# Fitting a Helical Minibinder to an Exposed Aromatic Surface

How do you cover a patch of exposed aromatic and aliphatic side chains while satisfying the charged and polar groups around it? That is the problem posed by this site on a DUF1566 domain-containing protein from Pseudorhodoplanes sp.

Here is the target: MRKNTIEIDDDITAVMRGAVRVTFDDGGAVSVYGDVPVTLHPPTNGSGEARRPGHRMEDGTIYIGTSPDTGRAFYAAGADEPRTMTWAEAILTAVKSNAHGLTGWRLPTGPELNAMFESKDKGALRGTFNETAGSLPAAWYWSSTGFSVFDVYGQRFSDGLQSSYFKLSHSSVRLVRG

And here is our starting minibinder, 67 residues long: MTEKEYDRRHREILAEFKALVAPMFDRVKEQFPGFSDNTALNIAGARLAKEIDALQDKEDALHIAYN

Predicted starting complex, target first:
Amino acid sequence: MRKNTIEIDDDITAVMRGAVRVTFDDGGAVSVYGDVPVTLHPPTNGSGEARRPGHRMEDGTIYIGTSPDTGRAFYAAGADEPRTMTWAEAILTAVKSNAHGLTGWRLPTGPELNAMFESKDKGALRGTFNETAGSLPAAWYWSSTGFSVFDVYGQRFSDGLQSSYFKLSHSSVRLVRG
Amino acid sequence: MTEKEYDRRHREILAEFKALVAPMFDRVKEQFPGFSDNTALNIAGARLAKEIDALQDKEDALHIAYN
């Protein structure tokens, strides 16, 4: 018998008609009776996590991808820090943070921050960054990547502009782990 | 205002920050030559706290005005 396989690597929304049951290899299932809209999600495996950017983990953190700098998976906090701050304050905030009941928070590197920008509309990341240029809190985000004595690499999430940013200015912070 | 004008004004404010802070940073490095650049910068910022606050307010006002 020939195998028919549909692979889902992002969310799919459809209107299902009649009685339909869809099962996934991880034991998840969707059952629909009548004409109702449903969203099909990529399944999670029973021993670990789905490796899709934007997947919300059980602890509430959001998977971004493989870090360009470490080669390991890294995860964003579910929201920005509630205020803008200087770069030194951002470093201290990361070290002291217990966001999601976890420790080990840090600023993203410049390349990691760009990966977050490129994934900003995926899954649970959608709508969580400040993308409005000129707003408060600022759409500029701190990285850990130094540029000079006075400047650190930052990225503006309204358009993705990457530039140096003065360490004593205020910028937004999205913490990462991994 | 346009994004180009916003970016221009923002760079001017950042240049103003550096012009304010650089002489104090140099003084701190002279006083404490063993301090790291980041430690010296933070001390310079603390010594200029009022002036730094005013420039941060000016930067915030520019962000608001753009919207």
């Amino acid at each position: 018998m020939r195998k028919n396989t549909i692979e889902i690597d992002d969310d799919i929304t459809a209107v299902m008609r009649g009685a339909v049951r869809v099962t996934f290899d991880d034991g998840g299932a969707v059952s629909v009776y009548g004409d109702v809209p449903v969203t099909l999600h990529p399944p999670t495996n029973g021993s670990g996590e789905a490796r899709r950017p934007g997947h919300r983990m059980e602890d509430g953190t959001i998977y971004i991808g493989t870090s360009p700098d470490t080669g390991r998976a890294f995860y964003a906090a579910g929201a920005d820090e509630p205020r803008t701050m200087t770069w030194a304050e951002a470093i201290l905030t990361a070290v002291k943070s217990n966001a999601h009941g976890l420790t080990g928070w840090r600023l993203p590197t410049g390349p990691e921050l760009n990966a977050m920008f490129e994934s900003k509309d995926k899954g649970a990341l959608r709508g969580t960054f400040n993308e409005t240029a000129g707003s408060l809190p600022a759409a500029w985000y701190w990285s850990s990547t130094g540029f000079s004595v006075f400047d650190v690499y930052g990225q503006r999430f309204s358009d993705g502009l990457q530039s140096s940013y003065f360490k004593l200015s205020h910028s937004s912070v999205r913490l990462v782990r991994g | 205002m346009t994004e180009k004008e916003y970016d221009r004004r923002h760079r001017e404010i950042l240049a103003e920050f550096k012009a304010l802070v650089a002489p104090m940073f140099d003084r701190v490095k002279e006083q404490f030559p063993g301090f790291s650049d980041n430690t010296a910068l933070n001390i310079a910022g603390a010594r200029l706290a009022k002036e730094i606050d005013a420039l941060q307010d000016k930067e915030d006002a520019l962000h608001i005005a753009y919207n």

Every structure and every gain or loss in binding we discuss comes from computation, with nothing measured at the bench.

The binder lays two helices over the target's Phe150, Tyr165, Phe166 and Leu168, with salt bridges to Asp151 and Arg156. Residues numbered up to 67 here are the binder's, and higher numbers are the target's. Each candidate is made from, and compared with, the best design so far, which we call the baseline.

## The Leu136 loop and the surface around Phe166

We begin in helix 2, mutating Asp60 to Trp. This candidate underperforms in silico. The aspartate rests against the target's Leu136, whereas the indole lies against Pro137. The larger side chain apparently gains nothing useful by changing partners, so Asp60 stays.

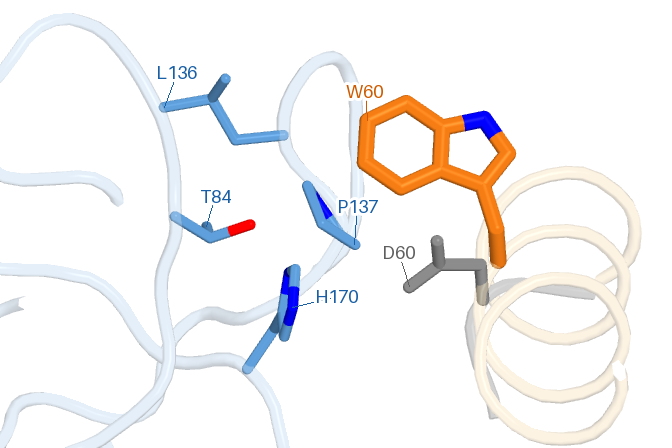
Asp60 to Trp near the target's Leu136 and Pro137, with the old side chain in gray, the new one in orange and target residues in blue. Only one of the repeated predictions is pictured each time, with dashes for its possible hydrogen bonds; the text goes by what most predictions agree on, which may be fewer bonds.

In helix 1, we change Phe17 to Met, and the result outperforms the baseline in silico. Both side chains touch the target's Phe166, so the partner is unchanged. Perhaps a flexible thioether settles against that ring more easily than another ring does. We carry Met17 forward.

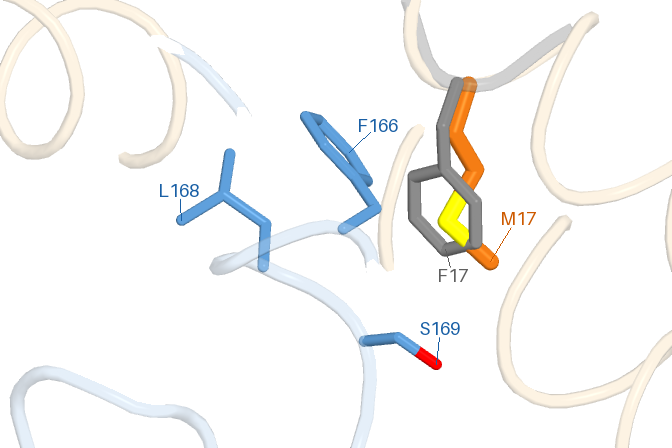
Phe17 to Met, beside the target's Phe166, Leu168 and Ser169.

What about Gly45 to Met? It underperforms badly in silico. The glycine, in helix 2, only grazes the target's Leu168, and with methionine the complex cannot be modelled with confidence. There may be too little room for a side chain, but we have no reliable contacts to check that against.

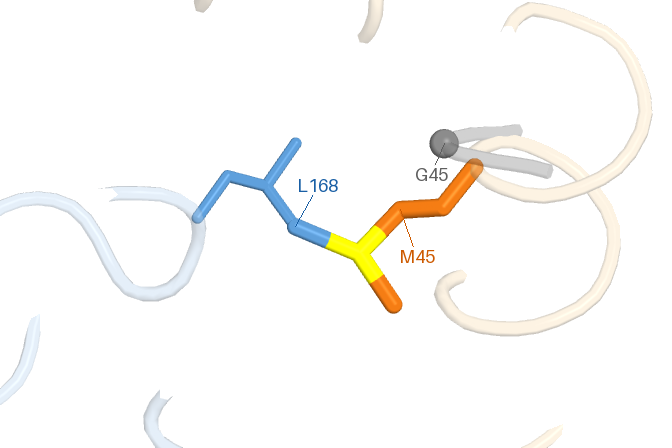
Gly45 to Met, shown with the target's Leu168.

Pairing Met17 to Phe with Gln31 to Glu gives a candidate that underperforms in silico. The restored ring meets the target's Phe166, while position 31, further along helix 1, has no lasting contact in either form. This agrees with the earlier preference for methionine, although the added charge could also matter.

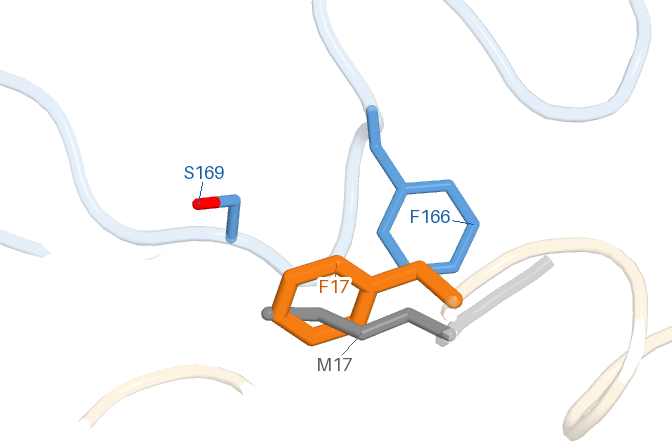
Met17 to Phe, next to the target's Phe166 and Ser169.

Now we make a mutation in each helix, Tyr6 to Leu and Asp37 to Ile. Together they underperform in silico. Leu6 keeps the contact with the target's Gly134 and adds Leu136, and Ile37 sits against Val149 as the aspartate does. But the binder shifts, and its Gln56 loses hydrogen bonds to His170 and the Leu168 backbone, which may outweigh the new packing.

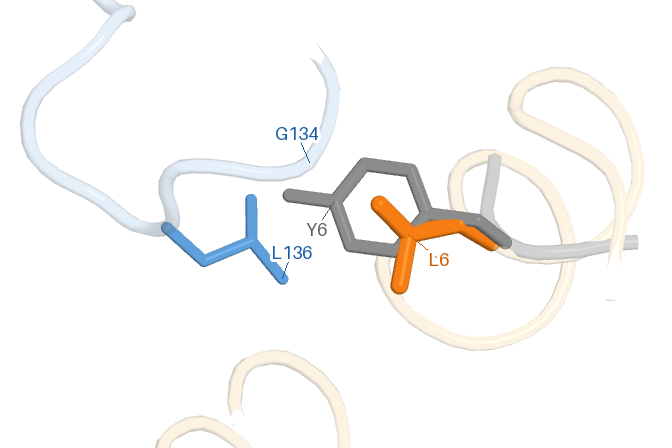
Tyr6 to Leu near the target's Gly134 and Leu136, with the old binder superimposed on the new pose.

With Gly45 to Val and His63 to Asn, both in helix 2, the design underperforms by a wide margin in silico. Valine presses on the target's Leu168, but the binder's Leu41 loses its own contact there. Asn63 keeps Leu136 and gives up Gly134. Crowding at position 45 is again plausible, though we cannot separate the two mutations.

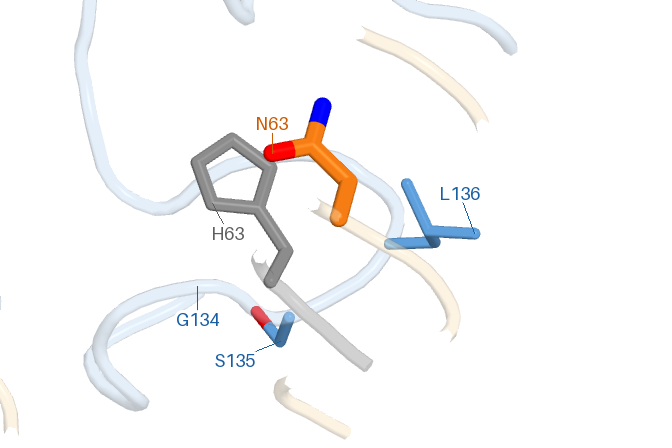
His63 to Asn, alongside the target's Gly134, Ser135 and Leu136.

Changing Leu14 to Ile leaves us about level with the baseline in silico. This helix 1 side chain moves its contact from the target's Tyr165 to Phe166. Trading one aromatic neighbor for another seems an even exchange, and we keep the leucine.

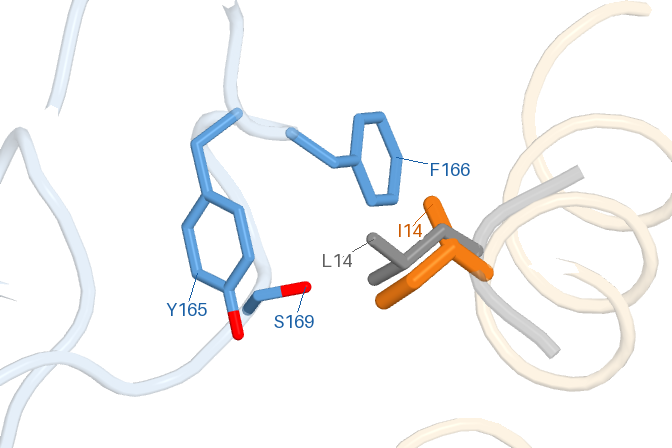
Leu14 to Ile, with the target's Tyr165, Phe166 and Ser169.

## The Phe150 edge and its neighboring patches

One turn along helix 1, we try Lys18 to Pro. In silico, it underperforms severely. Lysine lies against the target's Phe166 and forms a salt bridge with Asp151. Proline touches Phe150 and Phe166 but has no charge to offer. It also lacks the backbone hydrogen bond donor a helix needs, so both the lost ion pair and helix distortion probably contribute.

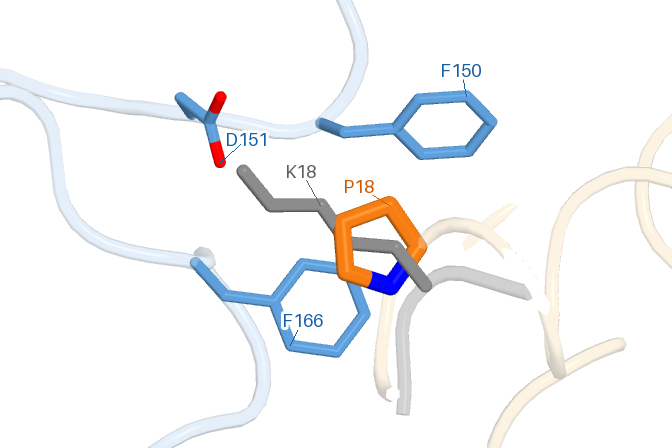
Lys18 to Pro, facing the target's Phe150, Asp151 and Phe166.

At the binder's C-terminal end, His63 to Leu plus Asn67 to Leu underperforms in silico. Leu63 adds the target's Ser135 to existing contacts with Gly134 and Leu136. Leu67, however, merely brushes Ala133, whereas asparagine hydrogen-bonds to the Gly134 backbone. This loop's exposed backbone may be better served by polar partners.

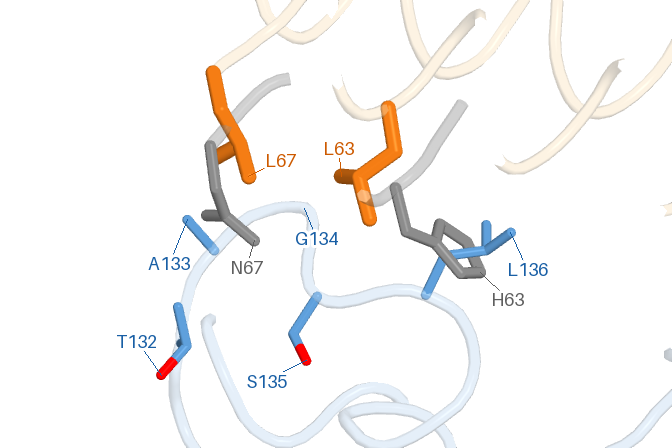
His63 to Leu and Asn67 to Leu, along the target's residues Thr132 through Leu136.

Next comes Phe25 to Ile in helix 1, which underperforms the baseline in silico. Phenylalanine spans the target's Val149 and Phe150, but isoleucine reaches only Phe150, and the binder's Leu41 loses touch with that ring. The broad aromatic face appears to hold this hydrophobic cluster together.

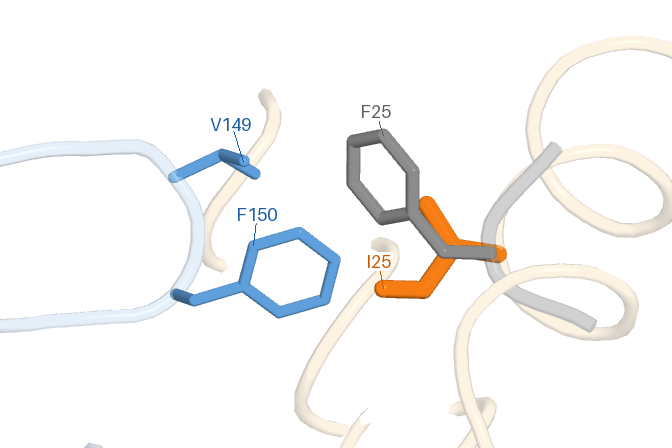
Phe25 to Ile, beside the target's Val149 and Phe150.

Suppose we mutate Met17 to Trp. The candidate underperforms in silico. Tryptophan retains the target's Phe166 and adds Ser169, yet the binder's Gln56 loses its hydrogen bond to the Leu168 backbone. Taken with the phenylalanine result, this suggests that position 17 suits a slender, flexible chain better than a rigid ring.

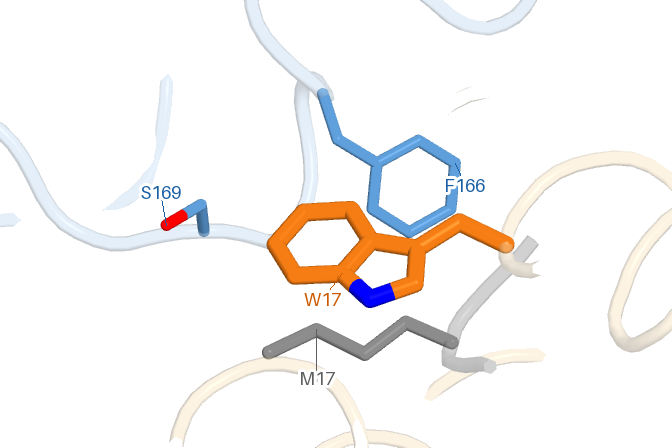
Met17 to Trp, near the target's Phe166 and Ser169.

Early in helix 1, Tyr6 to Lys underperforms in silico. The contact moves from the target's Gly134 to Leu136, and the binder's Asp60 comes away from Leu136, as it also does in the candidate carrying Leu6. Tyrosine may support a better arrangement around this loop.

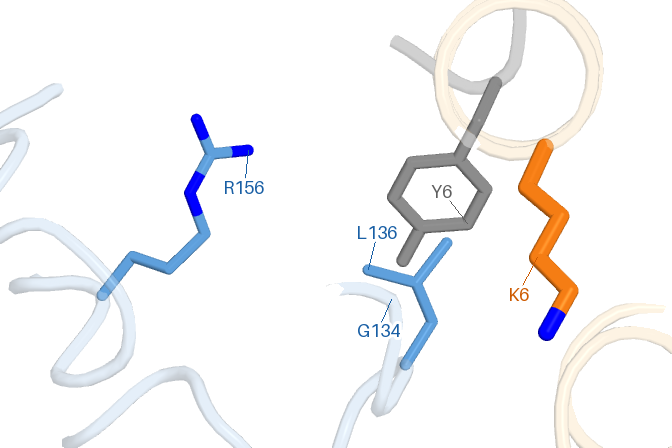
Tyr6 to Lys, among the target's Gly134, Leu136 and Arg156.

## The His170 loop and the Tyr165 strand

Back in helix 2, we change Gln56 to Arg. This candidate outperforms in silico and becomes the baseline. Like glutamine, arginine lies against the target's His170 and hydrogen-bonds to it and to the Leu168 backbone. Its longer reach and guanidinium group might improve the geometry, but the contacts alone do not explain the gain.

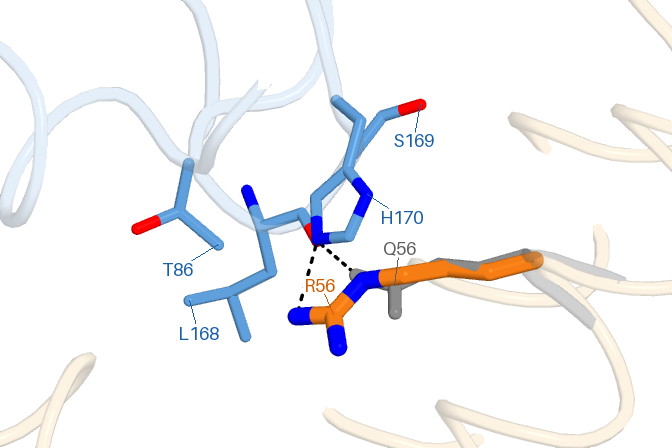
Gln56 to Arg near the target's Leu168, Ser169 and His170, with the old binder overlaid on the new pose.

Now take Glu3 to Leu together with Leu14 to Phe, both in helix 1. The pair outperforms the baseline in silico. Leu3 only skims the target, giving up a salt bridge with Arg156 but removing a negative charge close to Asp159. Phe14 extends from Tyr165 onto Phe166 and Ser169, although the binder's His10 loses its hydrogen bond to Tyr165. Wider packing, reduced repulsion or both could be responsible, and we keep both mutations.

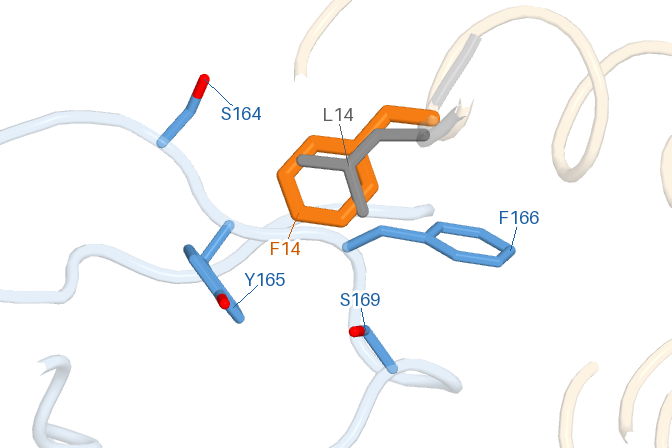
Leu14 to Phe, with the target's Tyr165, Phe166 and Ser169.

When we combine Met17 to Ile with Leu41 to Tyr, the design underperforms heavily in silico. Ile17 still touches the target's Phe166. Tyr41, in helix 2, keeps leucine's partners and adds Phe166 and a hydrogen bond to the Phe150 backbone. Meanwhile, the binder's Lys18 loses its salt bridge, Val21 leaves Phe166, and Phe25 leaves Phe150. Tyrosine may be displacing its neighbors, though losing methionine could also hurt.

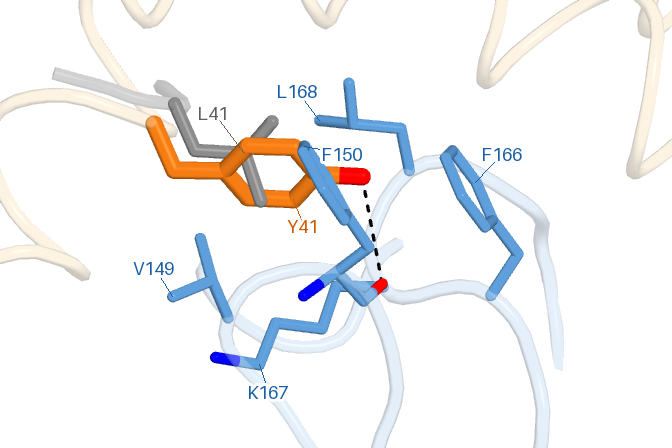
Leu41 to Tyr, amid the target's Phe150, Phe166, Lys167 and Leu168.

Consider Asp7 to Arg with Val21 to Phe, along helix 1. In silico, this candidate greatly underperforms. Arg7 puts a positive charge in place of the partner for the target's Arg156, and that salt bridge disappears. Phe21 meets Phe166 and Leu168 just as valine does, but the binder's Phe14 slides off Tyr165 and Lys18 parts from Asp151. Charge reversal and excess bulk are both reasonable suspects.

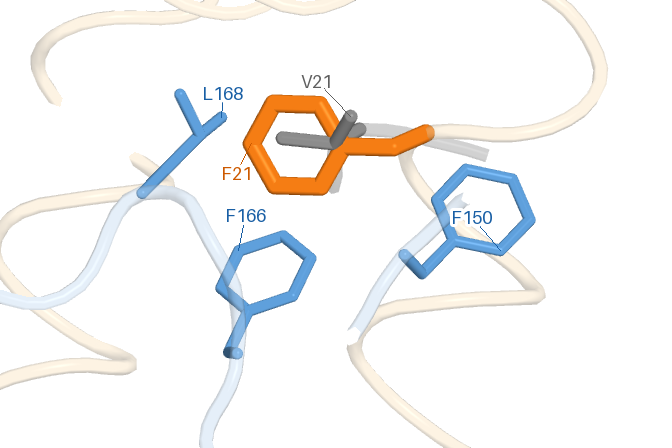
Val21 to Phe, opposite the target's Phe150, Phe166 and Leu168.

In helix 2, Arg56 to Trp and Ile64 to Asn together underperform sharply in silico. Tryptophan rests on the target's Ser169 and His170 without arginine's hydrogen bonds, and the binder's Glu59 loses its bonds to Tyr165 and Ser169. Asn64 also drops isoleucine's contact with Leu136. The damage could come from the polar network, the hydrophobic contact or both.

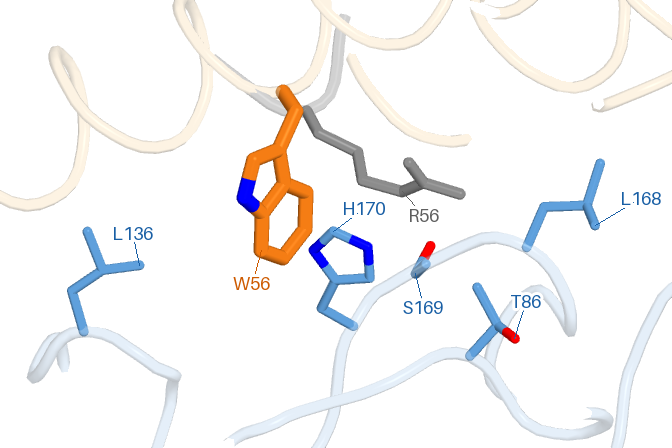
Arg56 to Trp, beside the target's Leu168, Ser169 and His170.

We turn to Tyr6 to Phe with Phe14 to Leu, a combination that underperforms in silico. Phe6 stays against the target's Gly134. Leu14 retreats to Tyr165 alone, while the binder's His10 regains its hydrogen bond there. This is consistent with a benefit from the wider reach of Phe14, although removing the hydroxyl at position 6 may also count.

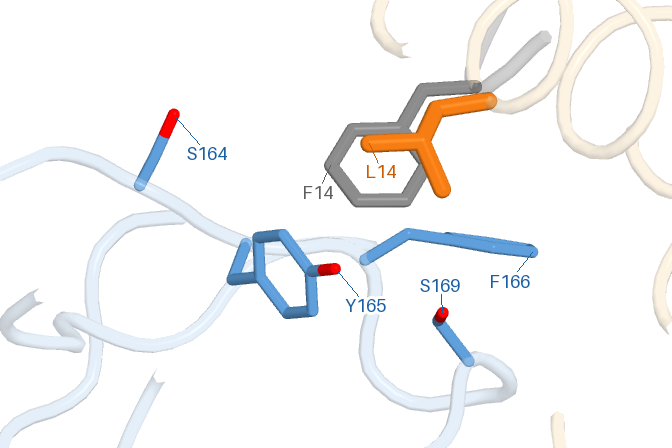
Phe14 to Leu, next to the target's Tyr165, Phe166 and Ser169.

## The whole interface

Our best design carries Glu3 to Leu, Leu14 to Phe, Phe17 to Met and Gln56 to Arg. It far outperforms the starting design in silico, and its interface is predicted with confidence.

Its sequence is: MTLKEYDRRHREIFAEMKALVAPMFDRVKEQFPGFSDNTALNIAGARLAKEIDALRDKEDALHIAYN

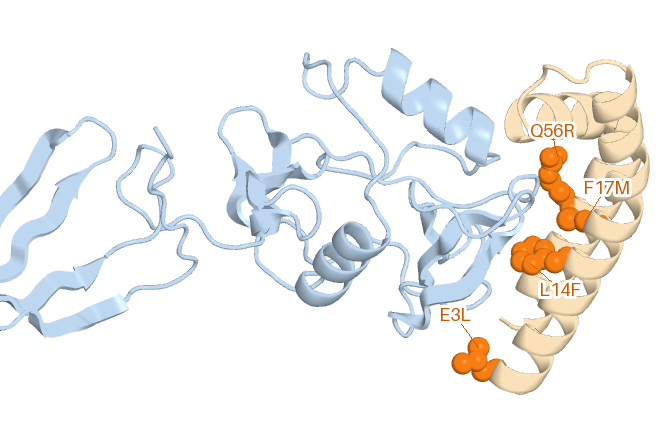
The final complex, with the target in pale blue, the binder in pale orange and side chains that differ from the start as orange spheres.

So what does this target want from a binder? At the center, the predictions favor hydrophobic side chains of well-matched size: a broad ring at 14 across the target's Tyr165 and Phe166, flexible methionine at 17, and an aromatic at 25 over Val149 and Phe150. They favor keeping the modest Val21 and Leu41, and the space left by Gly45. The evidence for Phe14, Val21 and Leu41 comes from paired mutations, as does that for an uncharged residue at 3.

Around that center, the predictions favor complementary polar groups: an acid at 7 for the target's Arg156, lysine at 18 for Asp151, arginine at 56 for His170 and the Leu168 backbone, and Glu59 for Tyr165 and Ser169. Along the target's Leu136 loop, they favor retaining the binder's mixture of Tyr6, Asp60, His63, Ile64 and Asn67.

They argue against proline within helix 1, rings at 17, added bulk at 45, and extra packing that comes at the expense of the salt bridge from Lys18 or the hydrogen bonds from positions 56 and 59.